Scientist: The target is the C-terminal domain of a PadR transcription regulator from Bacillota: MISFRVEIVGNKLEKKYYTLMDDGKAKLNEWIFVPTPELLATKDEFILKLYFIDDKKDGKLEKMFEEQIMLHQEKLEHLKFRMQTIFASQKEKELNYGHYLILNHAINREEGYLLWLTDQYIYIEKNEEL

The starting binder is a nanobody: QVQLVESGGGLVQAGGSLRLSCTASGRISINYRFAWFRQAPGKEREFLATVRWLSGKTYYMDSVKGRFTISRDKGKNTVYLQMDSLKPEDTAVYYCTAQNIINPELEYWGQGTQVTVSS

The two are predicted to dock like this:
Amino acid sequence: MISFRVEIVGNKLEKKYYTLMDDGKAKLNEWIFVPTPELLATKDEFILKLYFIDDKKDGKLEKMFEEQIMLHQEKLEHLKFRMQTIFASQKEKELNYGHYLILNHAINREEGYLLWLTDQYIYIEKNEEL
Amino acid sequence: QVQLVESGGGLVQAGGSLRLSCTASGRISINYRFAWFRQAPGKEREFLATVRWLSGKTYYMDSVKGRFTISRDKGKNTVYLQMDSLKPEDTAVYYCTAQNIINPELEYWGQGTQVTVSS
Repeated sequence: MISFRVEIVGNKLEKKYYTLMDDGKAKLNEWIFVPTPELLATKDEFILKLYFIDDKKDGKLEKMFEEQIMLHQEKLEHLKFRMQTIFASQKEKELNYGHYLILNHAINREEGYLLWLTDQYIYIEKNEEL
Repeated sequence: QVQLVESGGGLVQAGGSLRLSCTASGRISINYRFAWFRQAPGKEREFLATVRWLSGKTYYMDSVKGRFTISRDKGKNTVYLQMDSLKPEDTAVYYCTAQNIINPELEYWGQGTQVTVSS
């Protein structure tokens, strides 16, 4: 909030207020239109731990995947509940479209991660059953 | 495709106990949660309790908390509803359901089992 000081003499006070707000909006719009040229790698401690697993018969592997699946199931259900609550209608999505896209992205990411975890866990579990 | 078959319903006196079973046929994904619903004549279906297949984590509606216990046995592909301290108002058809956590449209219902609690 920049313009607590509106122009002291009517018109001037309003002028100062407008200028400060417009400058802030202009800088934000400039930053938004700057390209995002790099794809940053995400850090995932669970994935890093897999680097040190040599053998799928390692007793830790099944439990590691099972625990991750439980965590991602909880996360996915929470995100879907938020989607149903916050963006229940098309109008609500359109009012805060950037926030909707962020939540939609998080849901899609969690769905994909959980599917991958599940596929690997089934393969790991079968091997232990012979 | 998953098929659900409920059993264990019947007639019981008020204050008594009954254990419902829901046996699933077919391959159960670890991404399913199971639930019990009931429907009394002339009323809407009422959610009672749910259990996650993998973790065993449960949730109960206040109306049955402390009296009903949901559980699962992965080895038998079966979900249970232990009902204690039964009241005449618990009389209903009880339904077992399974729903995929990732794709909630994959939802299966059993045919139901009648529970009748006499006063």

Where does it sit, numbering each chain sequentially?

Colleague: On a helical surface, where target E66, E74 and E77 supply negative charge and I69, M70, L114, L115 and Y121 offer nonpolar patches. Every structure and outcome here comes from computational prediction, with nothing measured in a lab.

Scientist: Binder R33 and K57 form salt bridges with target E77 and E74, respectively. What does R33E+K57N do?

Colleague: It is predicted to bind worse, with no reliable placement on the target. Reversing one positive charge and removing another probably suits these glutamates poorly.

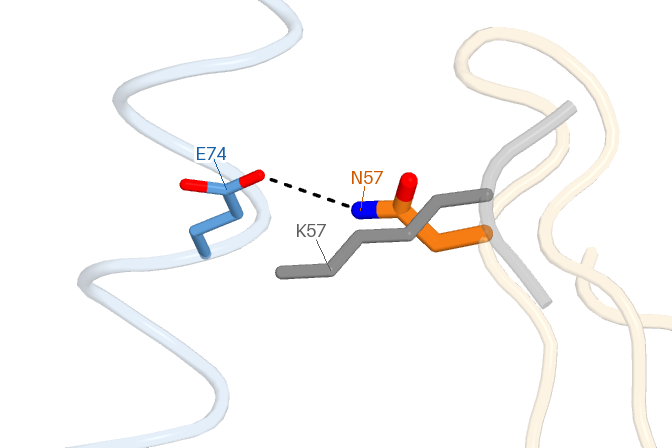
K57N beside target E74, with old side chains gray, new ones orange and target residues blue. In every panel, a dashed line is a polar contact in that particular model; the text counts only contacts that most of the models share.

Scientist: And N31T+P104E? N31 hydrogen-bonds to target Q73 and T118 and rests against L114, while P104 grazes target K80.

Colleague: A predicted loss, leaving the binding mode uncertain. Threonine may not reproduce the amide's hydrogen bonds, though the added acid could also be responsible.

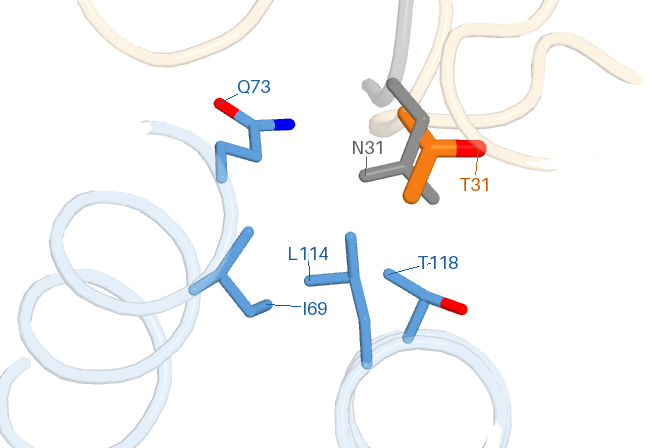
N31T with target Q73, L114 and T118.

Scientist: N31V+I101L changes that asparagine too, along with I101, which lies against target Q73 and E77 and bonds to K80 through its backbone.

Colleague: That is predicted to impair binding, and no convincing complex emerges. Valine's side chain cannot hydrogen-bond, and leucine branches differently from isoleucine; either might matter.

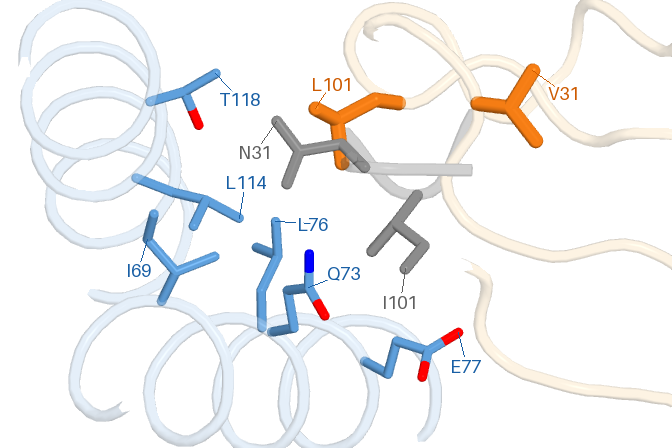
N31V+I101L overlaid on the parent's pose, near target Q73, E77 and T118.

Scientist: What about R52H+I102H? R52 pairs with target E74 and E77. I102 nestles against target E111, L114 and L115, its backbone bonded to K80.

Colleague: It is predicted to bind far worse, without a dependable orientation. Histidine is mostly uncharged, yet more polar than isoleucine, so it may replace neither the salt bridges nor the nonpolar fit.

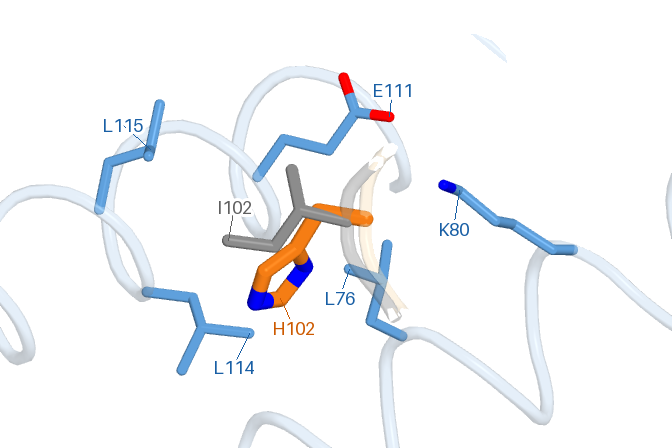
I102H overlaid on the parent's pose, among target K80, L114 and L115.

Scientist: I30 lies against target I69, T118 and Y121, with a backbone bond to Q73. What if it changes alongside N31, in I30R+N31G?

Colleague: The pair is predicted to be harmful, and the placement becomes unclear. Plausibly, arginine brings charge to a greasy patch while glycine gives up the amide's bonds.

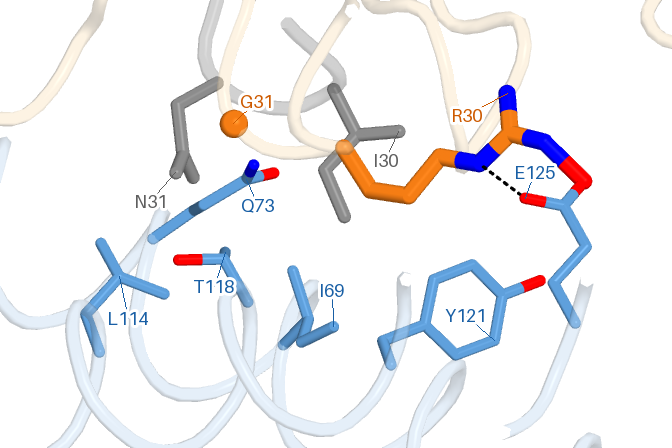
I30R+N31G near target I69, Q73, T118 and Y121.

Scientist: How does P104W+E105D fare? The proline only brushes target K80, and E105 has no consistent partner.

Colleague: A predicted gain, so this becomes the parent sequence. W104 lies against target K80, although binder I101 loses its backbone bond there. D105 makes no lasting contact. The broad ring covering lysine's hydrocarbon stem is a likely explanation, but the mutations aren't separated.

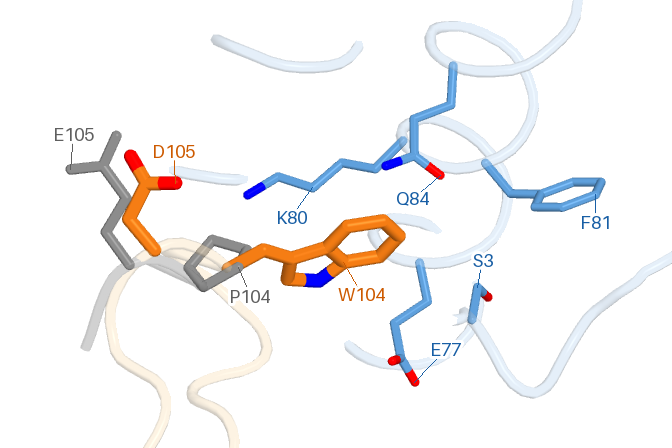
P104W+E105D with target E77, K80 and F81.

Scientist: Consider L54I+I102P. L54 touches target E66, I69 and M70, and I102 now reaches target L76 as well.

Colleague: A large predicted loss, with no trustworthy arrangement. Proline constrains the backbone and offers less reach toward the target's leucines, which may disrupt CDR3. Isoleucine's shape at 54 could contribute.

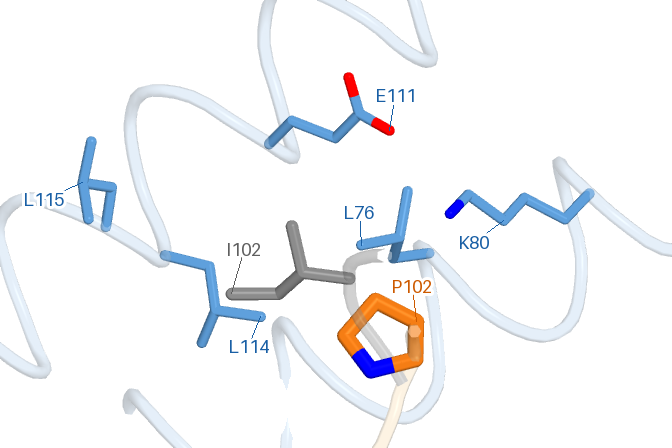
I102P among target L76, K80, L114 and L115.

Scientist: N103 skims target K80, and E107 has no regular contact. What happens with N103D+E107L?

Colleague: It is predicted to be harmless but no better, so the parent sequence stays. Neither new residue engages the target consistently, which may explain it. Binder W104 adds contact with target E77 and a hydrogen bond to Q84, without evident benefit.

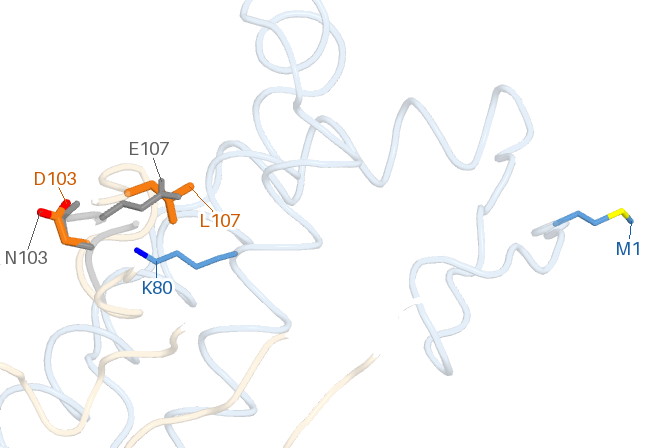
N103D+E107L with target M1 and K80.

Scientist: And Y59F+W104R? Y59 has no stable partner, while W104 covers target K80.

Colleague: This mutant is predicted to bind worse. R104 keeps that contact and forms a salt bridge with target E77, binder I101 regains its backbone bond, and F59 stays unengaged. The contacts don't explain the loss; perhaps the ring matters more than charge.

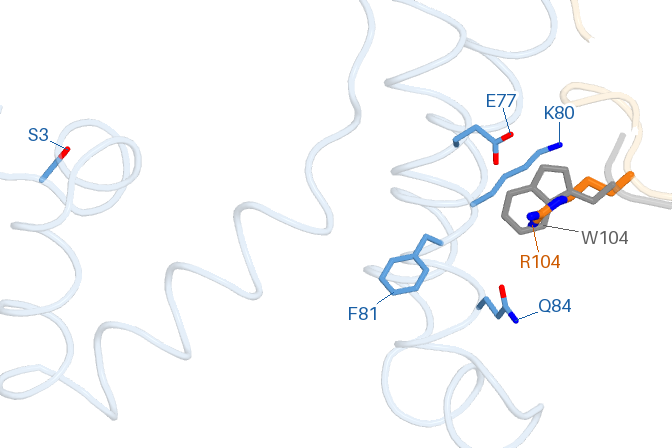
W104R near target E77, K80 and F81.

Scientist: R52Y+W53L replaces the arginine bridging target E74 and E77, plus a tryptophan without persistent contacts. What follows?

Colleague: It is predicted to improve binding and becomes the parent sequence. Y52 leans on target E77 and hydrogen-bonds to it, while L53 remains unengaged. Binder W104 also bonds to E77, and the binder's framework K74 pairs with target E66. Tyrosine may combine surface coverage and hydrogen bonding well here, though L53 could help indirectly.

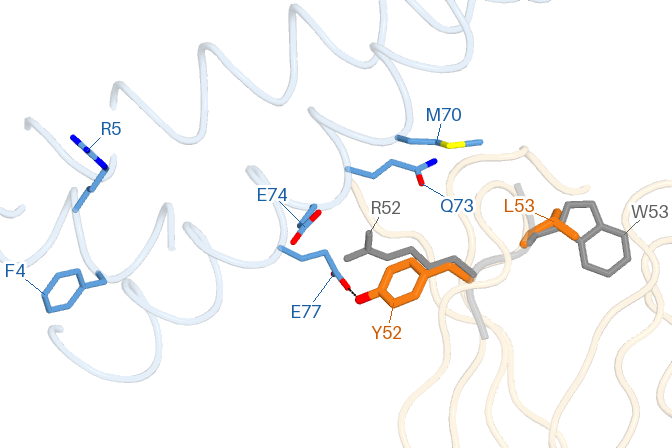
R52Y+W53L near target Q73, E74 and E77.

Scientist: What about I102T+N103T, changing the isoleucine against the target's leucines and its neighbor, which grazes target K80?

Colleague: It is predicted to bind much worse, with no settled position. Like histidine and proline, threonine probably fills that nonpolar patch less well, although each comes with a second mutation.

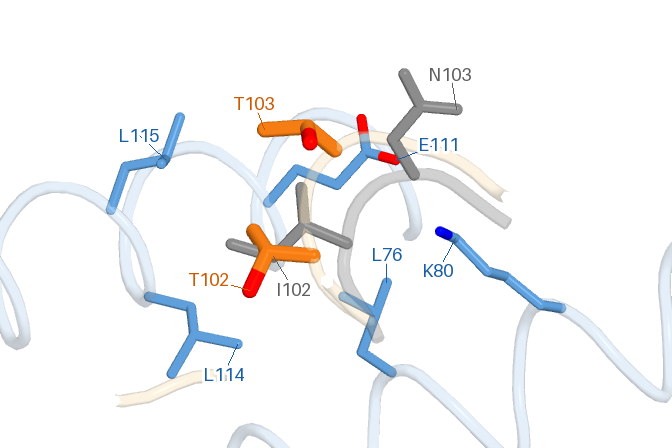
I102T+N103T near target L76, K80, L114 and L115.

Scientist: S29 has no consistent contact, and K57 pairs with target E74. How does S29R+K57R do?

Colleague: A large predicted loss. R57 keeps the salt bridge and R29 forms one with target D119, but the nanobody moves. Binder I30 leaves target I69, and both I30 and N31 lose their bonds to Q73. The new pairing may draw CDR1 out of place.

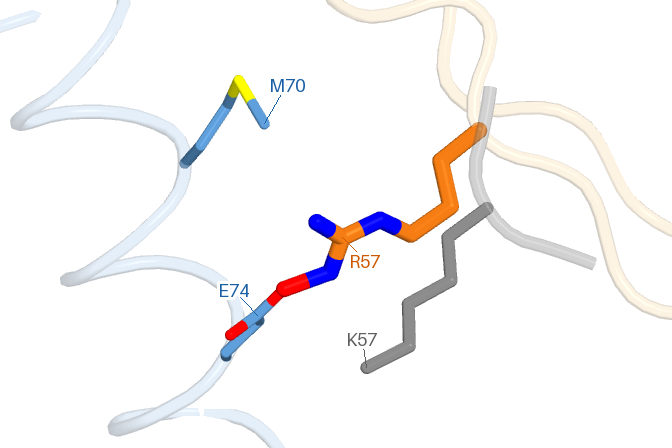
K57R beside target M70 and E74.

Scientist: And Y32L+T58A, where neither original residue reliably touches the target?

Colleague: That is predicted to be helpful, and it is carried forward as the parent sequence. The replacements don't engage the target either. However, binder Y52 now touches target Q73 and E74, and Y59 hydrogen-bonds to E74, while I102 loses target L76 and E111. The effect looks indirect, perhaps through how the loops settle.

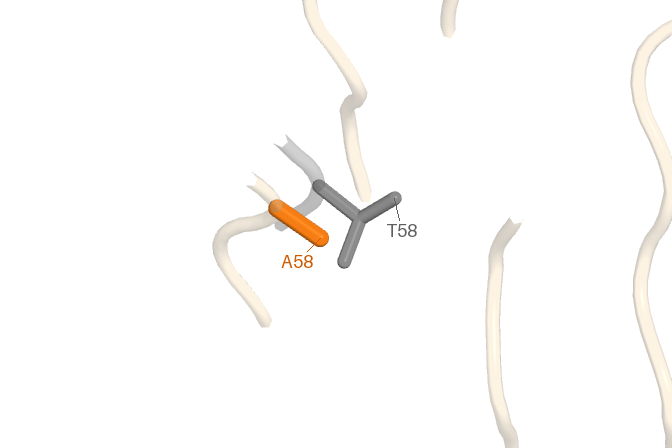
T58A, with no target residue close enough to draw.

Scientist: R33L+I101T changes the arginine paired with target E77 and the isoleucine against Q73 and E77. What then?

Colleague: It is predicted to impair binding severely. L33 has no lasting partner, T101 makes only glancing contacts, and binder I30 loses target I69 and Q73. Removing both charge and packing around E77 probably loosens the interface.

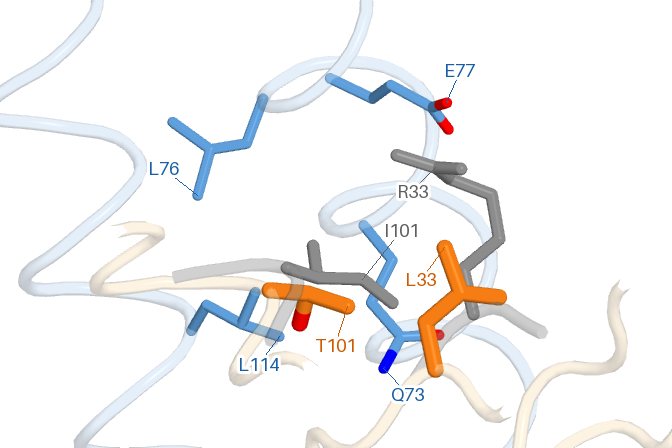
R33L+I101T near target Q73, L76 and E77.

Scientist: N31 still bonds to target Q73 and T118, and Y59 now bonds to target E74. What does N31F+Y59F give?

Colleague: A large predicted loss, and no credible docking. Phenylalanine can make none of those hydrogen bonds, and its bulk may also crowd position 31.

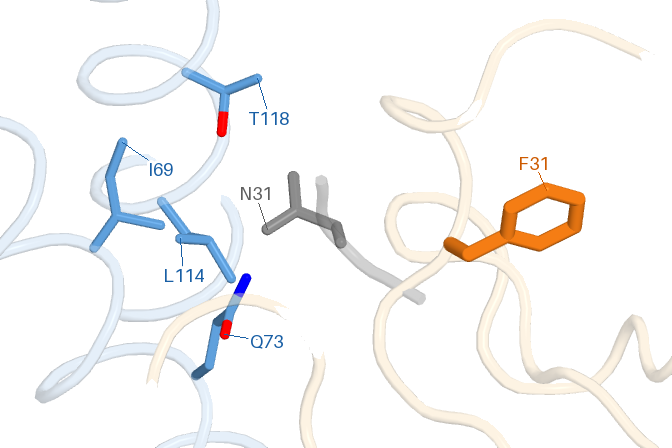
N31F overlaid on the parent's pose, near target Q73, L114 and T118.

Scientist: S55 touches target M70, and N103 brushes target K80. What about S55W+N103Y?

Colleague: It is predicted to bind far worse. W55 spans target M70 and E74, while Y103 only skims K80 and L115. Binder L54 loses M70, Y52 loses E74 and I30 loses I69, so the added bulk seems to displace existing contacts.

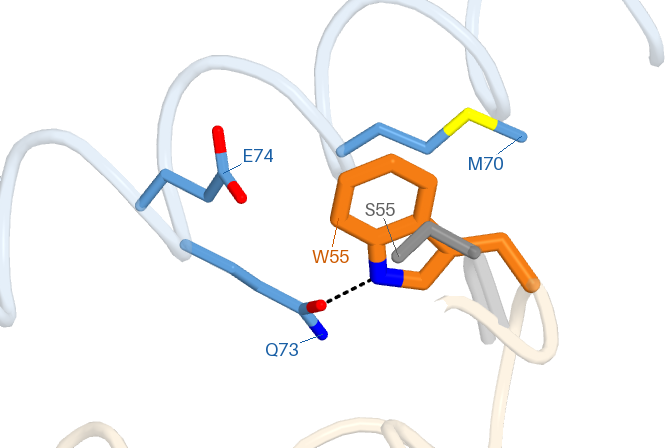
S55W beside target M70, Q73 and E74.

Scientist: And N31R+N103E, replacing the asparagine bonded to target Q73 and T118 and the one skimming K80?

Colleague: This is predicted to be very harmful. R31 keeps a bond to target T118 and pairs with D119, while E103 merely grazes K80. The nanobody repositions, and binder I30 loses target I69 and Q73. As with R29, reaching D119 may cost CDR1 its fit.

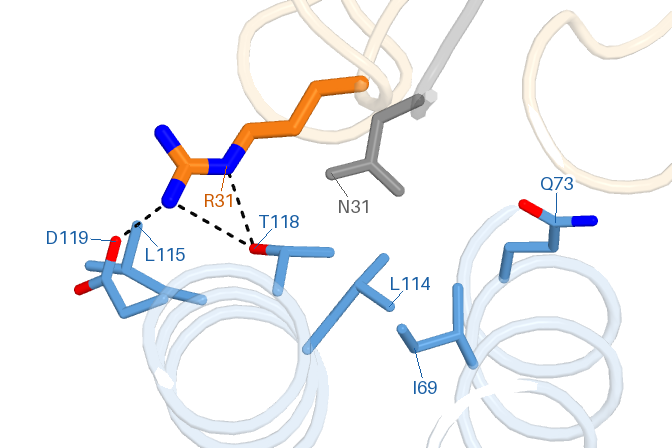
N31R near target Q73, T118 and D119.

Scientist: K57 pairs with target E74. W104 bonds to target E77 and lies across K80 and F81. How does K57Y+W104E fare?

Colleague: A large predicted loss, with the placement unresolved. It removes a positive charge and a broad ring while putting an acid near target E77, and any of these could hurt.

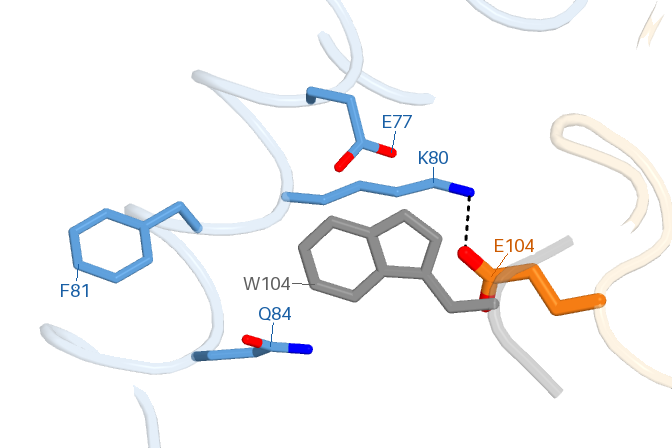
W104E near target E77, K80 and F81.

Scientist: Which design comes out best overall?

Colleague: The one carrying Y32L+R52Y+W53L+T58A+P104W+E105D. It is predicted to bind far better than the start, with moderate confidence in the interface.

Its sequence is: QVQLVESGGGLVQAGGSLRLSCTASGRISINLRFAWFRQAPGKEREFLATVYLLSGKAYYMDSVKGRFTISRDKGKNTVYLQMDSLKPEDTAVYYCTAQNIINWDLEYWGQGTQVTVSS

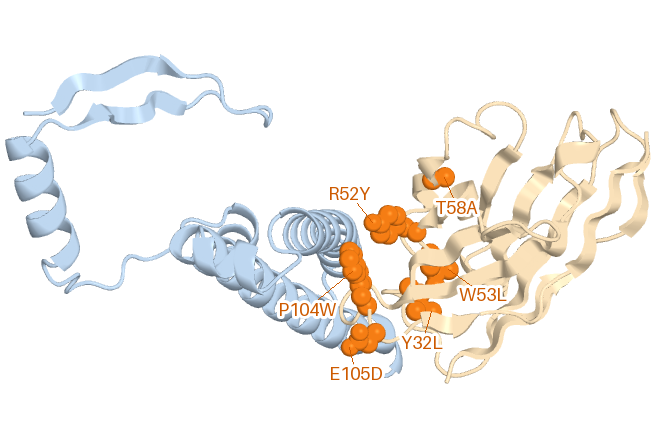
The final complex, with the target pale blue, the binder pale orange and changed side chains as orange spheres.

Scientist: So what does this target want from a binder?

Colleague: Because the mutations come in pairs, individual preferences are inferences. The predictions favor nonpolar side chains at binder I30, L54, I101 and I102, with I30 against target I69 and Y121, L54 against M70, and I102 against L114 and L115. They favor a compact amide at 31 for target Q73 and T118, and positive charges at 33 and 57 for target E77 and E74. Around those glutamates, they favor aromatic residues that can also hydrogen-bond: Y52, Y59 and W104.

They disfavor polar residues or proline at 102, bulk at 55, charge at 104, and CDR1 arginines that reach toward target D119. A new salt bridge brings no predicted benefit here when it comes at the expense of the existing fit.